Researcher: This site on a bacterial CBS domain-containing protein mixes acidic side chains, exposed loop backbone and small hydrophobic patches. How can a nanobody cover it while compensating the polar groups for the water they lose?

Target: MELKDITKEAVTISEYATLAEAIDMMLTAHTNTLLVTDENGILVGEVSVSDLFDGIMPRNIDGDNALAFMESEAAFAEAVHAAHDTAVSDFMSCDFDSVHPNSSLMEVASIAIAHNRGRIPVVDHEDKPIGMISRQGLKHILGRFLHQK

Starting nanobody: QVQLVESGGGLVQAGDSLRLACAASGITDRIKIMGWFRQAPGKEREYIARIRTIGGGGYYADSVKGRYTISRDNAKNTAYLQMNSLKPEDTANYYCAASDGSRRFWDESYYDYWGQGTQVTVSS

This is the structural model for those sequences.
């Protein structure tokens, strides 16, 4: 089993795209994670569904106040519309680890364990995204070593 | 551990430029964001700029956009803040901060490492 056998196609979005475009991209591409690129195509971040919700919330709201703020559907709809043109770079996560196509399966497993990663981007030598390893791919790594002689 | 050391502060006149540097040392491989905050006398510390270690993209608060430029020398693990067209209201203690990539870049509690600050005073 090689790394390419567990690498899925990644869905990418520009850091200059909007929150509305990120929502639409996830819906259209049937994905819960976007890989974020800069103007040169370099992987610079990730967007999860929780990042979309964080991008909608006012900056001074914490977890205790979020429920009070979102008690009405109308208030939530207003917050989404107010945030719709927020740039992806304002709510993306830069907290990711990536690997290369020639990375070992053990290197991938080490990142998943040490950093609690459930998804690991695969980048080329210019740090441009070429794919992603999901939880399904990580499970296959375990199966490979279980059945190894 | 990471240690951050700011330099380049001082006394300047309105309209002048000044360049701050923040050198990071120690185990820096987990640093994904370097940022600058400032605290004017009697005010809360405010976010002003940040830069990604990957790709070198800089981002700015509205209060300094167009006047300040953040850059990074990855080989030296040093971030720079070029401040142009300085105004007396830019007088503050300027702090460098570093994060492992926290989403809440404006919130000082999400930065793991801080410098001691460097004073910038802009006289009229």
């Amino acid at each position: 089993m090689e790394l390419k056998d567990i690498t899925k196609e990644a869905v990418t979005i520009s850091e200059y795209a909007t929150l509305a475009e990120a929502i639409d991209m996830m819906l259209t591409a049937h994905t819960n994670t976007l890989l974020v690129t800069d103007e040169n195509g370099i992987l610079v971040g990730e967007v999860s569904v929780s990042d979309l919700f964080d991008g909608i919330m006012p900056r001074n709201i914490d977890g205790d106040n979020a429920l009070a703020f979102m008690e009405s559907e109308a208030a939530f709809a207003e917050a989404v519309h107010a945030a719709h043109d927020t740039a992806v770079s304002d709510f993306m996560s830069c907290d990711f680890d990536s690997v290369h196509p020639n990375s070992s399966l053990m290197e991938v497993a080490s990142i998943a364990i040490a950093h609690n990663r459930g998804r690991i981007p695969v980048v080329d030598h210019e740090d441009k995204p070429i794919g992603m390893i999901s939880r399904q791919g990580l499970k296959h790594i375990l199966g490979r070593f279980l059945h190894q002689k | 551990q990471v240690q951050l050391v700011e330099s380049g502060g001082g006394l300047v006149q309105a309209g002048d430029s000044l360049r701050l540097a923040c050198a990071a040392s120690g185990i820096t491989d987990r640093i994904k964001i370097m940022g600058w905050f400032r605290q004017a006398p009697g005010k809360e510390r405010e976010y002003i700029a940040r830069i990604r270690t990957i790709g070198g993209g800089g981002y700015y608060a509205d209060s300094v956009k167009g006047r300040y430029t953040i850059s990074r020398d990855n080989a030296k693990n040093t971030a720079y803040l070029q401040m142009n067209s300085l105004k007396p209201e830019d007088t503050a203690n300027y702090y460098c901060a570093a994060s492992d990539g926290s989403r809440r870049f404006w919130d000082e509690s999400y930065y793991d490492y801080w410098g001691q600050g460097t004073q910038v005073t802009v006289s009229s």

Modeller: Every structure here is computed, and each effect reflects a prediction model's rating of the interface, not a measurement. Numbering runs sequentially along each chain, not by an antibody scheme, and all edits are in the binder.

Researcher: Take R to V at position 52 in CDR2, with G to I at position 101 in CDR3.

Modeller: R52 forms a salt bridge with target E15 and rests against target V44 and C94, while G101 grazes target S93, C94 and D95. The variant is far inferior by the score, with no reliable pose. Lost charge pairing or added bulk could be responsible.

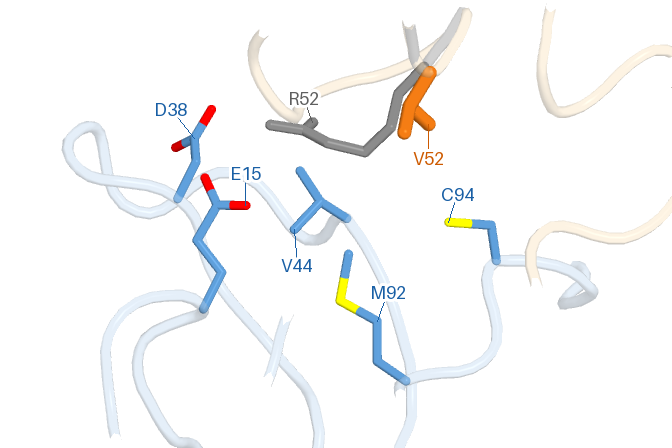
R to V at position 52 is overlaid on the earlier pose near target E15, V44 and C94, with the old side chain gray, the new orange and target residues blue. Here and below, any dashes link polar atoms that lie close in one sampled model; the text goes by what most predictions agree on, which may be fewer bonds.

Researcher: What about R to G at position 103 with F to Y at position 105, both in CDR3?

Modeller: R103 pairs with target D51, and F105 lies against target R59 and D90. This is a predicted gain and becomes the current lead. The pose shifts, leaving G103 little contact. Y105 meets target D90 and C94 and hydrogen-bonds to the backbones of target D90 and M92. Binder G101 gains a backbone bond with target C94, and binder R104 switches its bond from target R59 to D54. Together, the edits may help CDR3 follow the target's backbone.

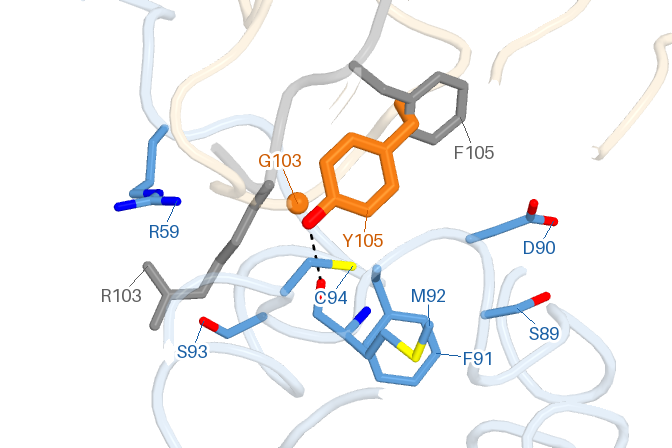
R to G at position 103 and F to Y at position 105, near target D90, M92 and C94.

Researcher: And Y to F at position 105, keeping G103?

Modeller: Y105 contacts target D90, M92 and C94, and this edit removes only its hydroxyl. The modelled interaction gets much weaker, and placement becomes uncertain. The hydroxyl probably bonds to target M92, and a ring may sit poorly there without it.

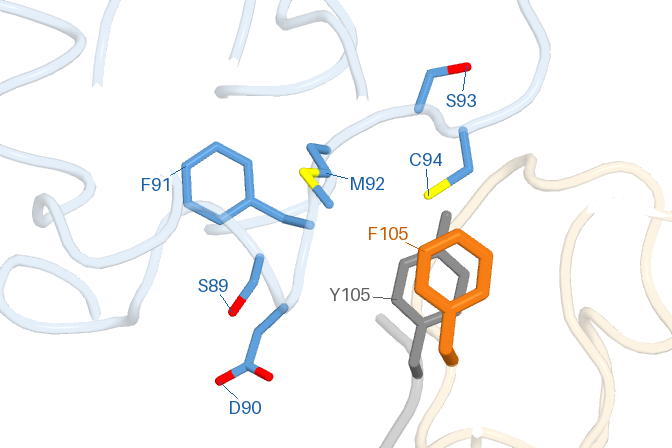
Y to F at position 105, near target D90, M92 and C94.

Researcher: What does R to F at position 104 do?

Modeller: R104, in CDR3, bonds to the backbones of target D54 and D90 and touches target P58. The predicted loss is large, with no dependable pose. In this version of the loop, arginine's bond to target D54 may be an important support.

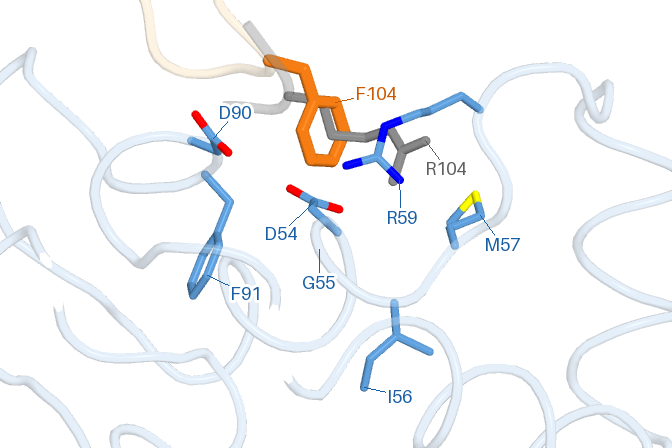
R to F at position 104, near target D54, R59 and D90.

Researcher: Consider G to D at position 101 with Y to S at position 105.

Modeller: G101 bonds to target C94, and Y105 to target D90 and M92. The variant is predicted to bind far more weakly and cannot be placed reliably. Aspartate may be unwelcome near target D95, but neither edit is isolated.

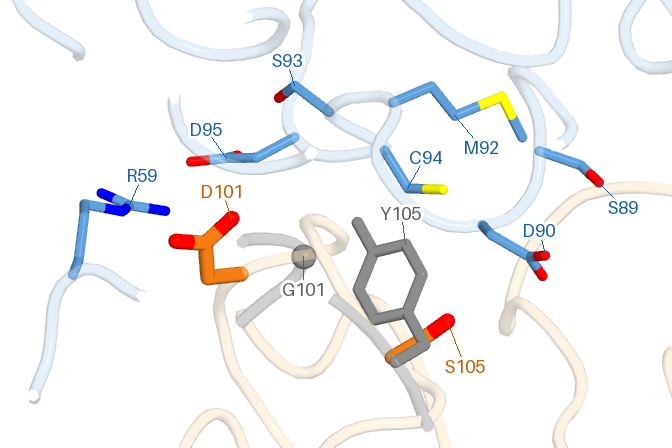
G to D at position 101 and Y to S at position 105, overlaid on the earlier pose near target D90, C94 and D95.

Researcher: How about K to G at position 32 with R to I at position 52?

Modeller: K32, in CDR1, leans on target C94 and D95, and R52 pairs with target E15. The result is far inferior by the score, its pose unresolved. Removing two positive charges plausibly hurts against this acidic surface.

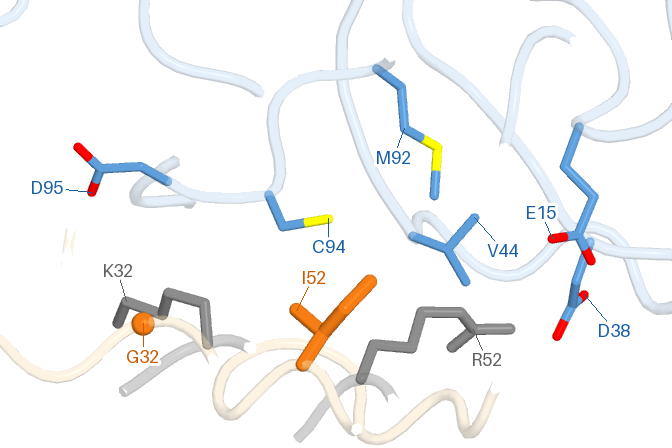
K to G at position 32 and R to I at position 52, near target E15, C94 and D95.

Researcher: Take K to Y at position 32, I to T at position 54, R to Q at position 104 and S to T at position 109.

Modeller: In order, the old residues touch target C94 and D95; F96; D54, P58 and D90; and, faintly, N60. The predicted loss is large. Without a trustworthy pose, the contacts cannot single out a cause.

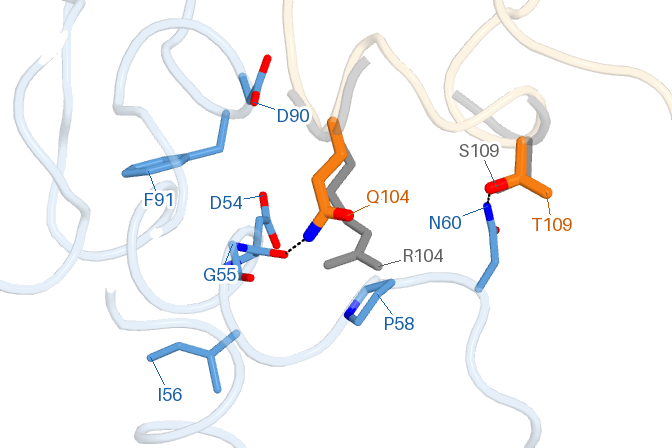
R to Q at position 104 and S to T at position 109, near target D54, P58 and N60.

Researcher: And R to K at position 52 alone?

Modeller: R52 spans target E15, V44 and C94. The modelled interaction gets much weaker, with no settled pose. Lysine keeps the charge, so arginine's reach and flat, hydrogen-bonding guanidinium group probably matter.

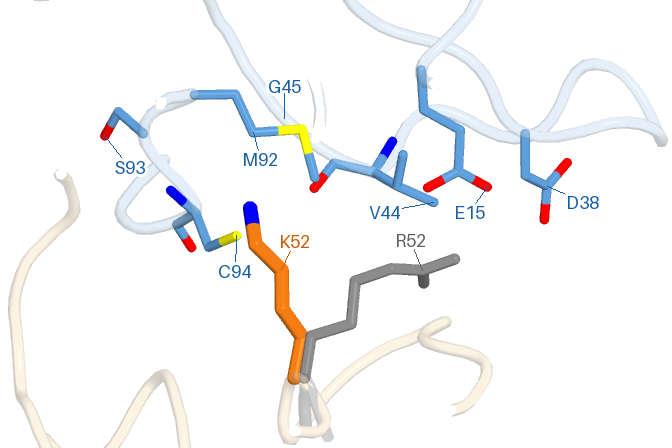
R to K at position 52, overlaid on the earlier pose near target E15, V44 and C94.

Researcher: What about Y to G at position 105?

Modeller: Y105 engages target D90, M92 and C94. The variant is about level by the score, so the current lead stays. Glycine only brushes target D90, which loses its salt bridge to binder R50 and backbone bond to binder R104. Binder D100 also nears the like-charged target D95. However, binder K32 gains a bond to target F96's backbone and a salt bridge with target D97, which may compensate.

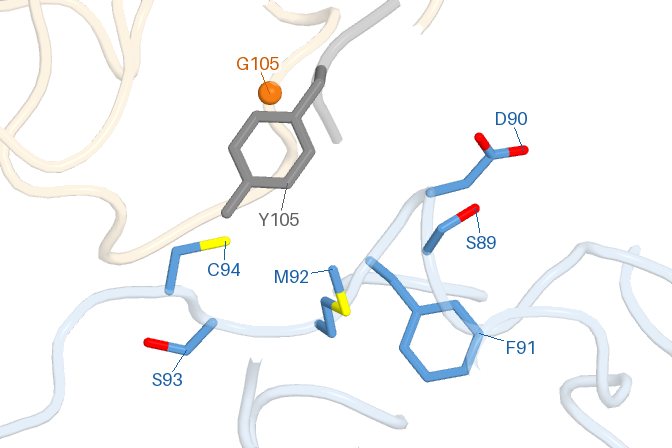
Y to G at position 105, near target D90, M92 and C94.

Researcher: Consider I to V at position 33, R to W at position 52, Y to K at position 105 and S to Y at position 109.

Modeller: I33, R52 and Y105 all touch target C94, while S109 grazes target N60. The variant is predicted to bind far more weakly, with no clear placement. Losing arginine's bridge to target E15 could suffice, though the other edits may contribute.

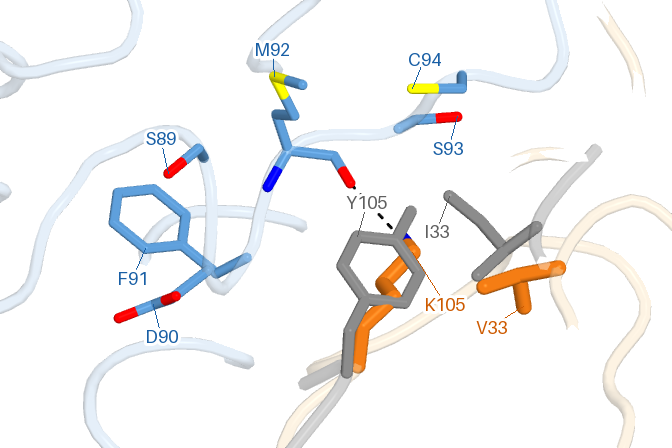
I to V at position 33 and Y to K at position 105, near target D90 and C94.

Researcher: How about R to F at position 50, R to Y at position 52, R to I at position 104 and D to S at position 107?

Modeller: R50 bonds to target S89 and D90, R52 to target E15, and R104 to target D54 and D90; D107 skims target P58. A large predicted loss leaves the pose uncertain. Replacing three arginines probably strips acidic groups and backbone carbonyls of partners.

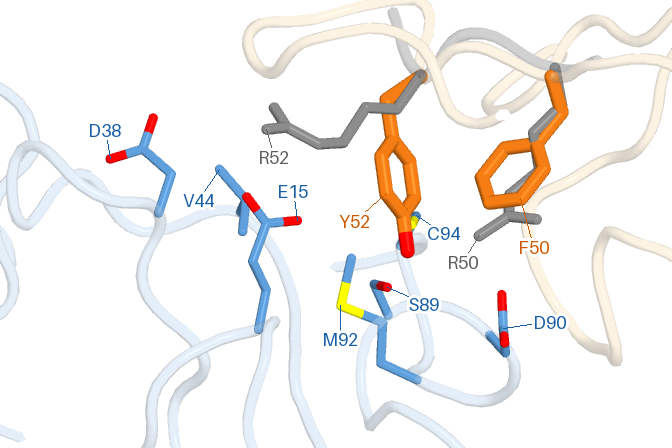
R to F at position 50 and R to Y at position 52, overlaid on the earlier pose near target E15 and D90.

Researcher: Take G to S at position 57, R to F at position 104, W to R at position 106 and Y to A at position 110.

Modeller: G57 has no lasting contact, R104 bonds to target D54 and D90, W106 covers target T86 and D90, and Y110 bonds to target R59's backbone. The variant is far superior by the score and becomes the current lead. F104 lies against target R59 and D90, R106 forms a salt bridge with that aspartate, and binder Y105 reaches target F91. S57 makes only glancing contacts, and A110 none that persist. F104 alone is a predicted loss, so context matters, perhaps through the new salt bridge.

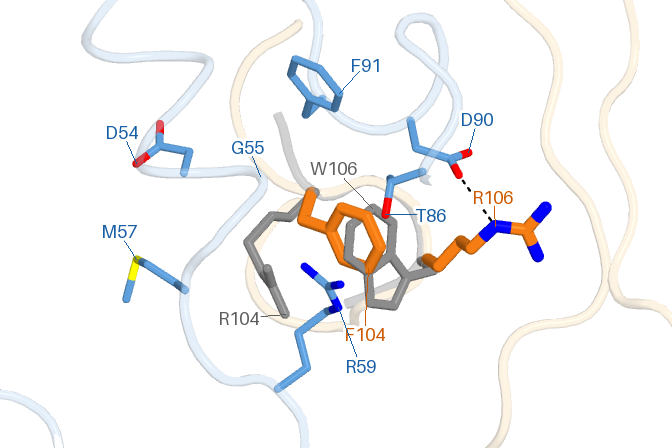
R to F at position 104 and W to R at position 106, near target R59, T86 and D90.

Researcher: And R to K at position 52 with Y to I at position 59?

Modeller: Both CDR2 residues bond to target E15, and Y59 also touches target S89. The modelled interaction gets much weaker, with no reliable pose. Disturbing both partners of that glutamate is a likely cause.

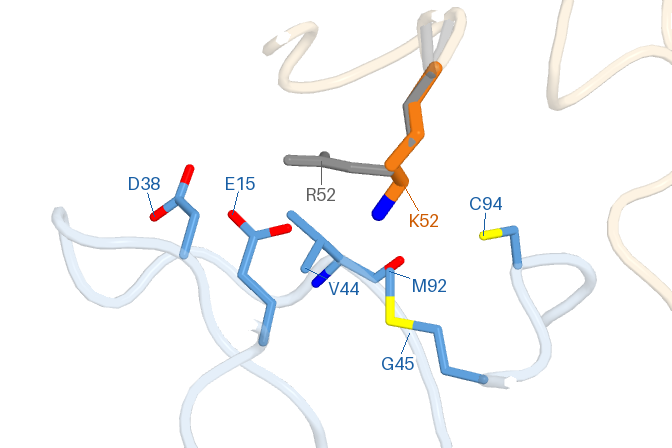
R to K at position 52, overlaid on the earlier pose near target E15, V44 and C94.

Researcher: What does Y to L at position 59 do?

Modeller: Y59 hydrogen-bonds to target E15 and rests on target S89. The predicted loss is large, and the placement doubtful. Leucine offers neither a hydroxyl nor a flat ring, and either could matter.

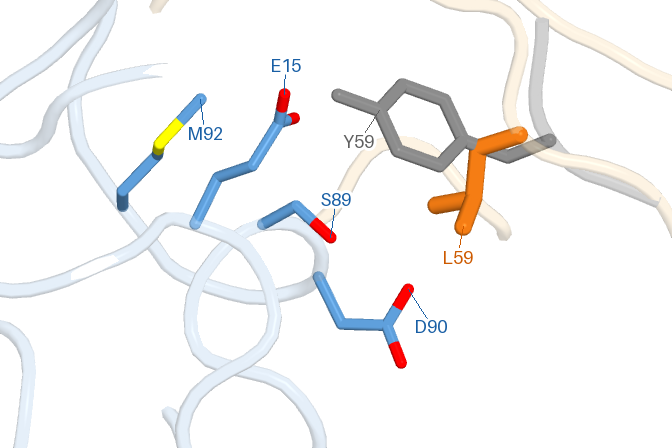
Y to L at position 59, near target E15 and S89.

Researcher: Consider S to T at position 57 with Y to L at position 105.

Modeller: S57 grazes target E15, Y16 and E39; Y105 contacts target D90, F91, M92 and C94. This is far inferior by the score. T57 stays peripheral, while L105 keeps only the backbone bond with target D90. Binder F104 reaches target F91, but binder D100 approaches the like-charged target D95. Leucine probably occupies space without supplying tyrosine's interactions.

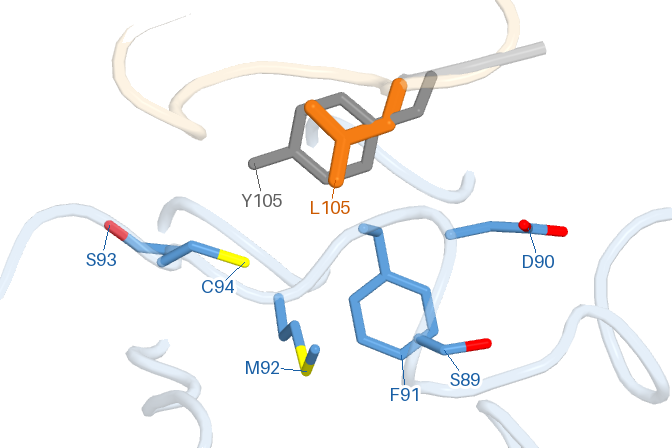
Y to L at position 105, near target D90, F91, M92 and C94.

Researcher: How about S to K at position 102?

Modeller: S102, in CDR3, has no persistent target contact. The variant is predicted to bind more tightly and becomes the current lead. K102 lies against target S93 and hydrogen-bonds to it, apparently spanning a gap that serine cannot.

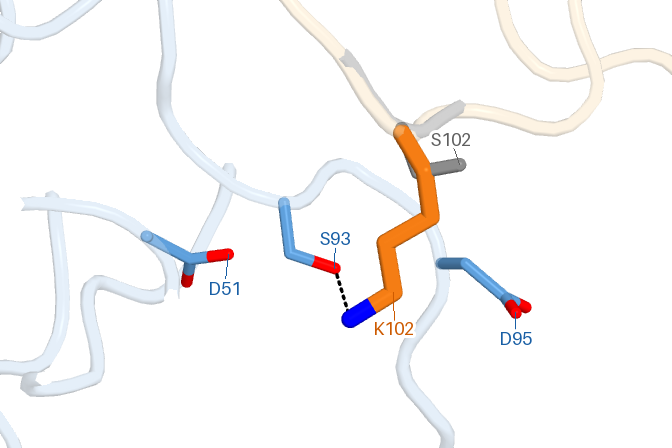
S to K at position 102, near target D51, S93 and D95.

Researcher: Take I to G at position 33, G to R at position 101, K to W at position 102 and F to A at position 104.

Modeller: I33 and G101 meet target C94, K102 meets target S93, and F104 covers target R59, T86 and D90. The predicted loss is large, with no dependable pose. Lost packing and crowding are both plausible causes.

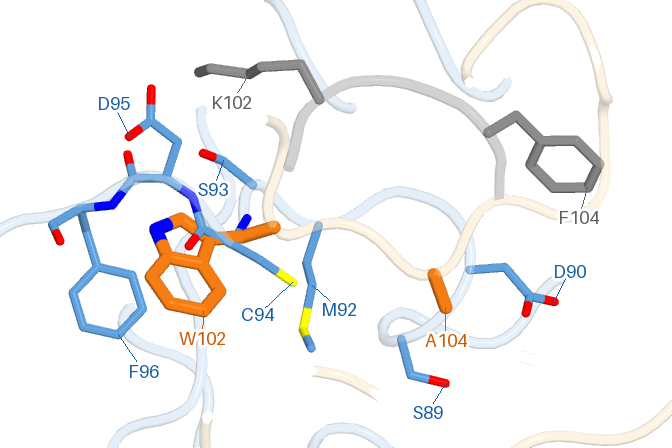
K to W at position 102 and F to A at position 104, overlaid on the earlier pose near target D90 and S93.

Researcher: Which design is best overall?

Modeller: The current lead, far superior to the start by the score, carries S57, K102, G103, F104, Y105, R106 and A110 and has a confidently predicted interface.

Its sequence: QVQLVESGGGLVQAGDSLRLACAASGITDRIKIMGWFRQAPGKEREYIARIRTIGGSGYYADSVKGRYTISRDNAKNTAYLQMNSLKPEDTANYYCAASDGKGFYRDESAYDYWGQGTQVTVSS

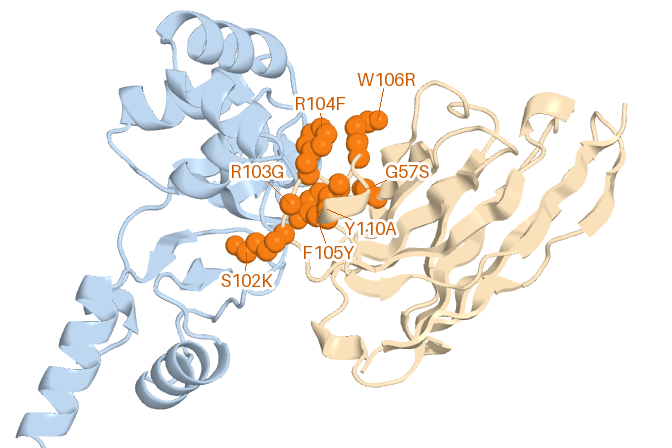
The whole final complex shows the target pale blue, the binder pale orange and side chains differing from the start as orange spheres.

Researcher: What does this target want from a binder?

Modeller: The predictions favor arginine at binder position 52 and tyrosine at 59, both holding target E15. Binder R50 and R106 supply positive partners for target D90, while binder K32, I33 and I54 cover target C94 through F96, though no variant isolates these five. In CDR3, the favored arrangement has glycines at 101 and 103, lysine at 102 reaching target S93, and tyrosine at 105 bonding to exposed backbone.

They argue against replacing R52, even with lysine, and against purely hydrophobic substitutes at 59 or 105, although glycine at 105 is tolerated in an earlier lead. Phenylalanine at 104 is favored only alongside its companion edits, so neighboring loop positions are best judged together.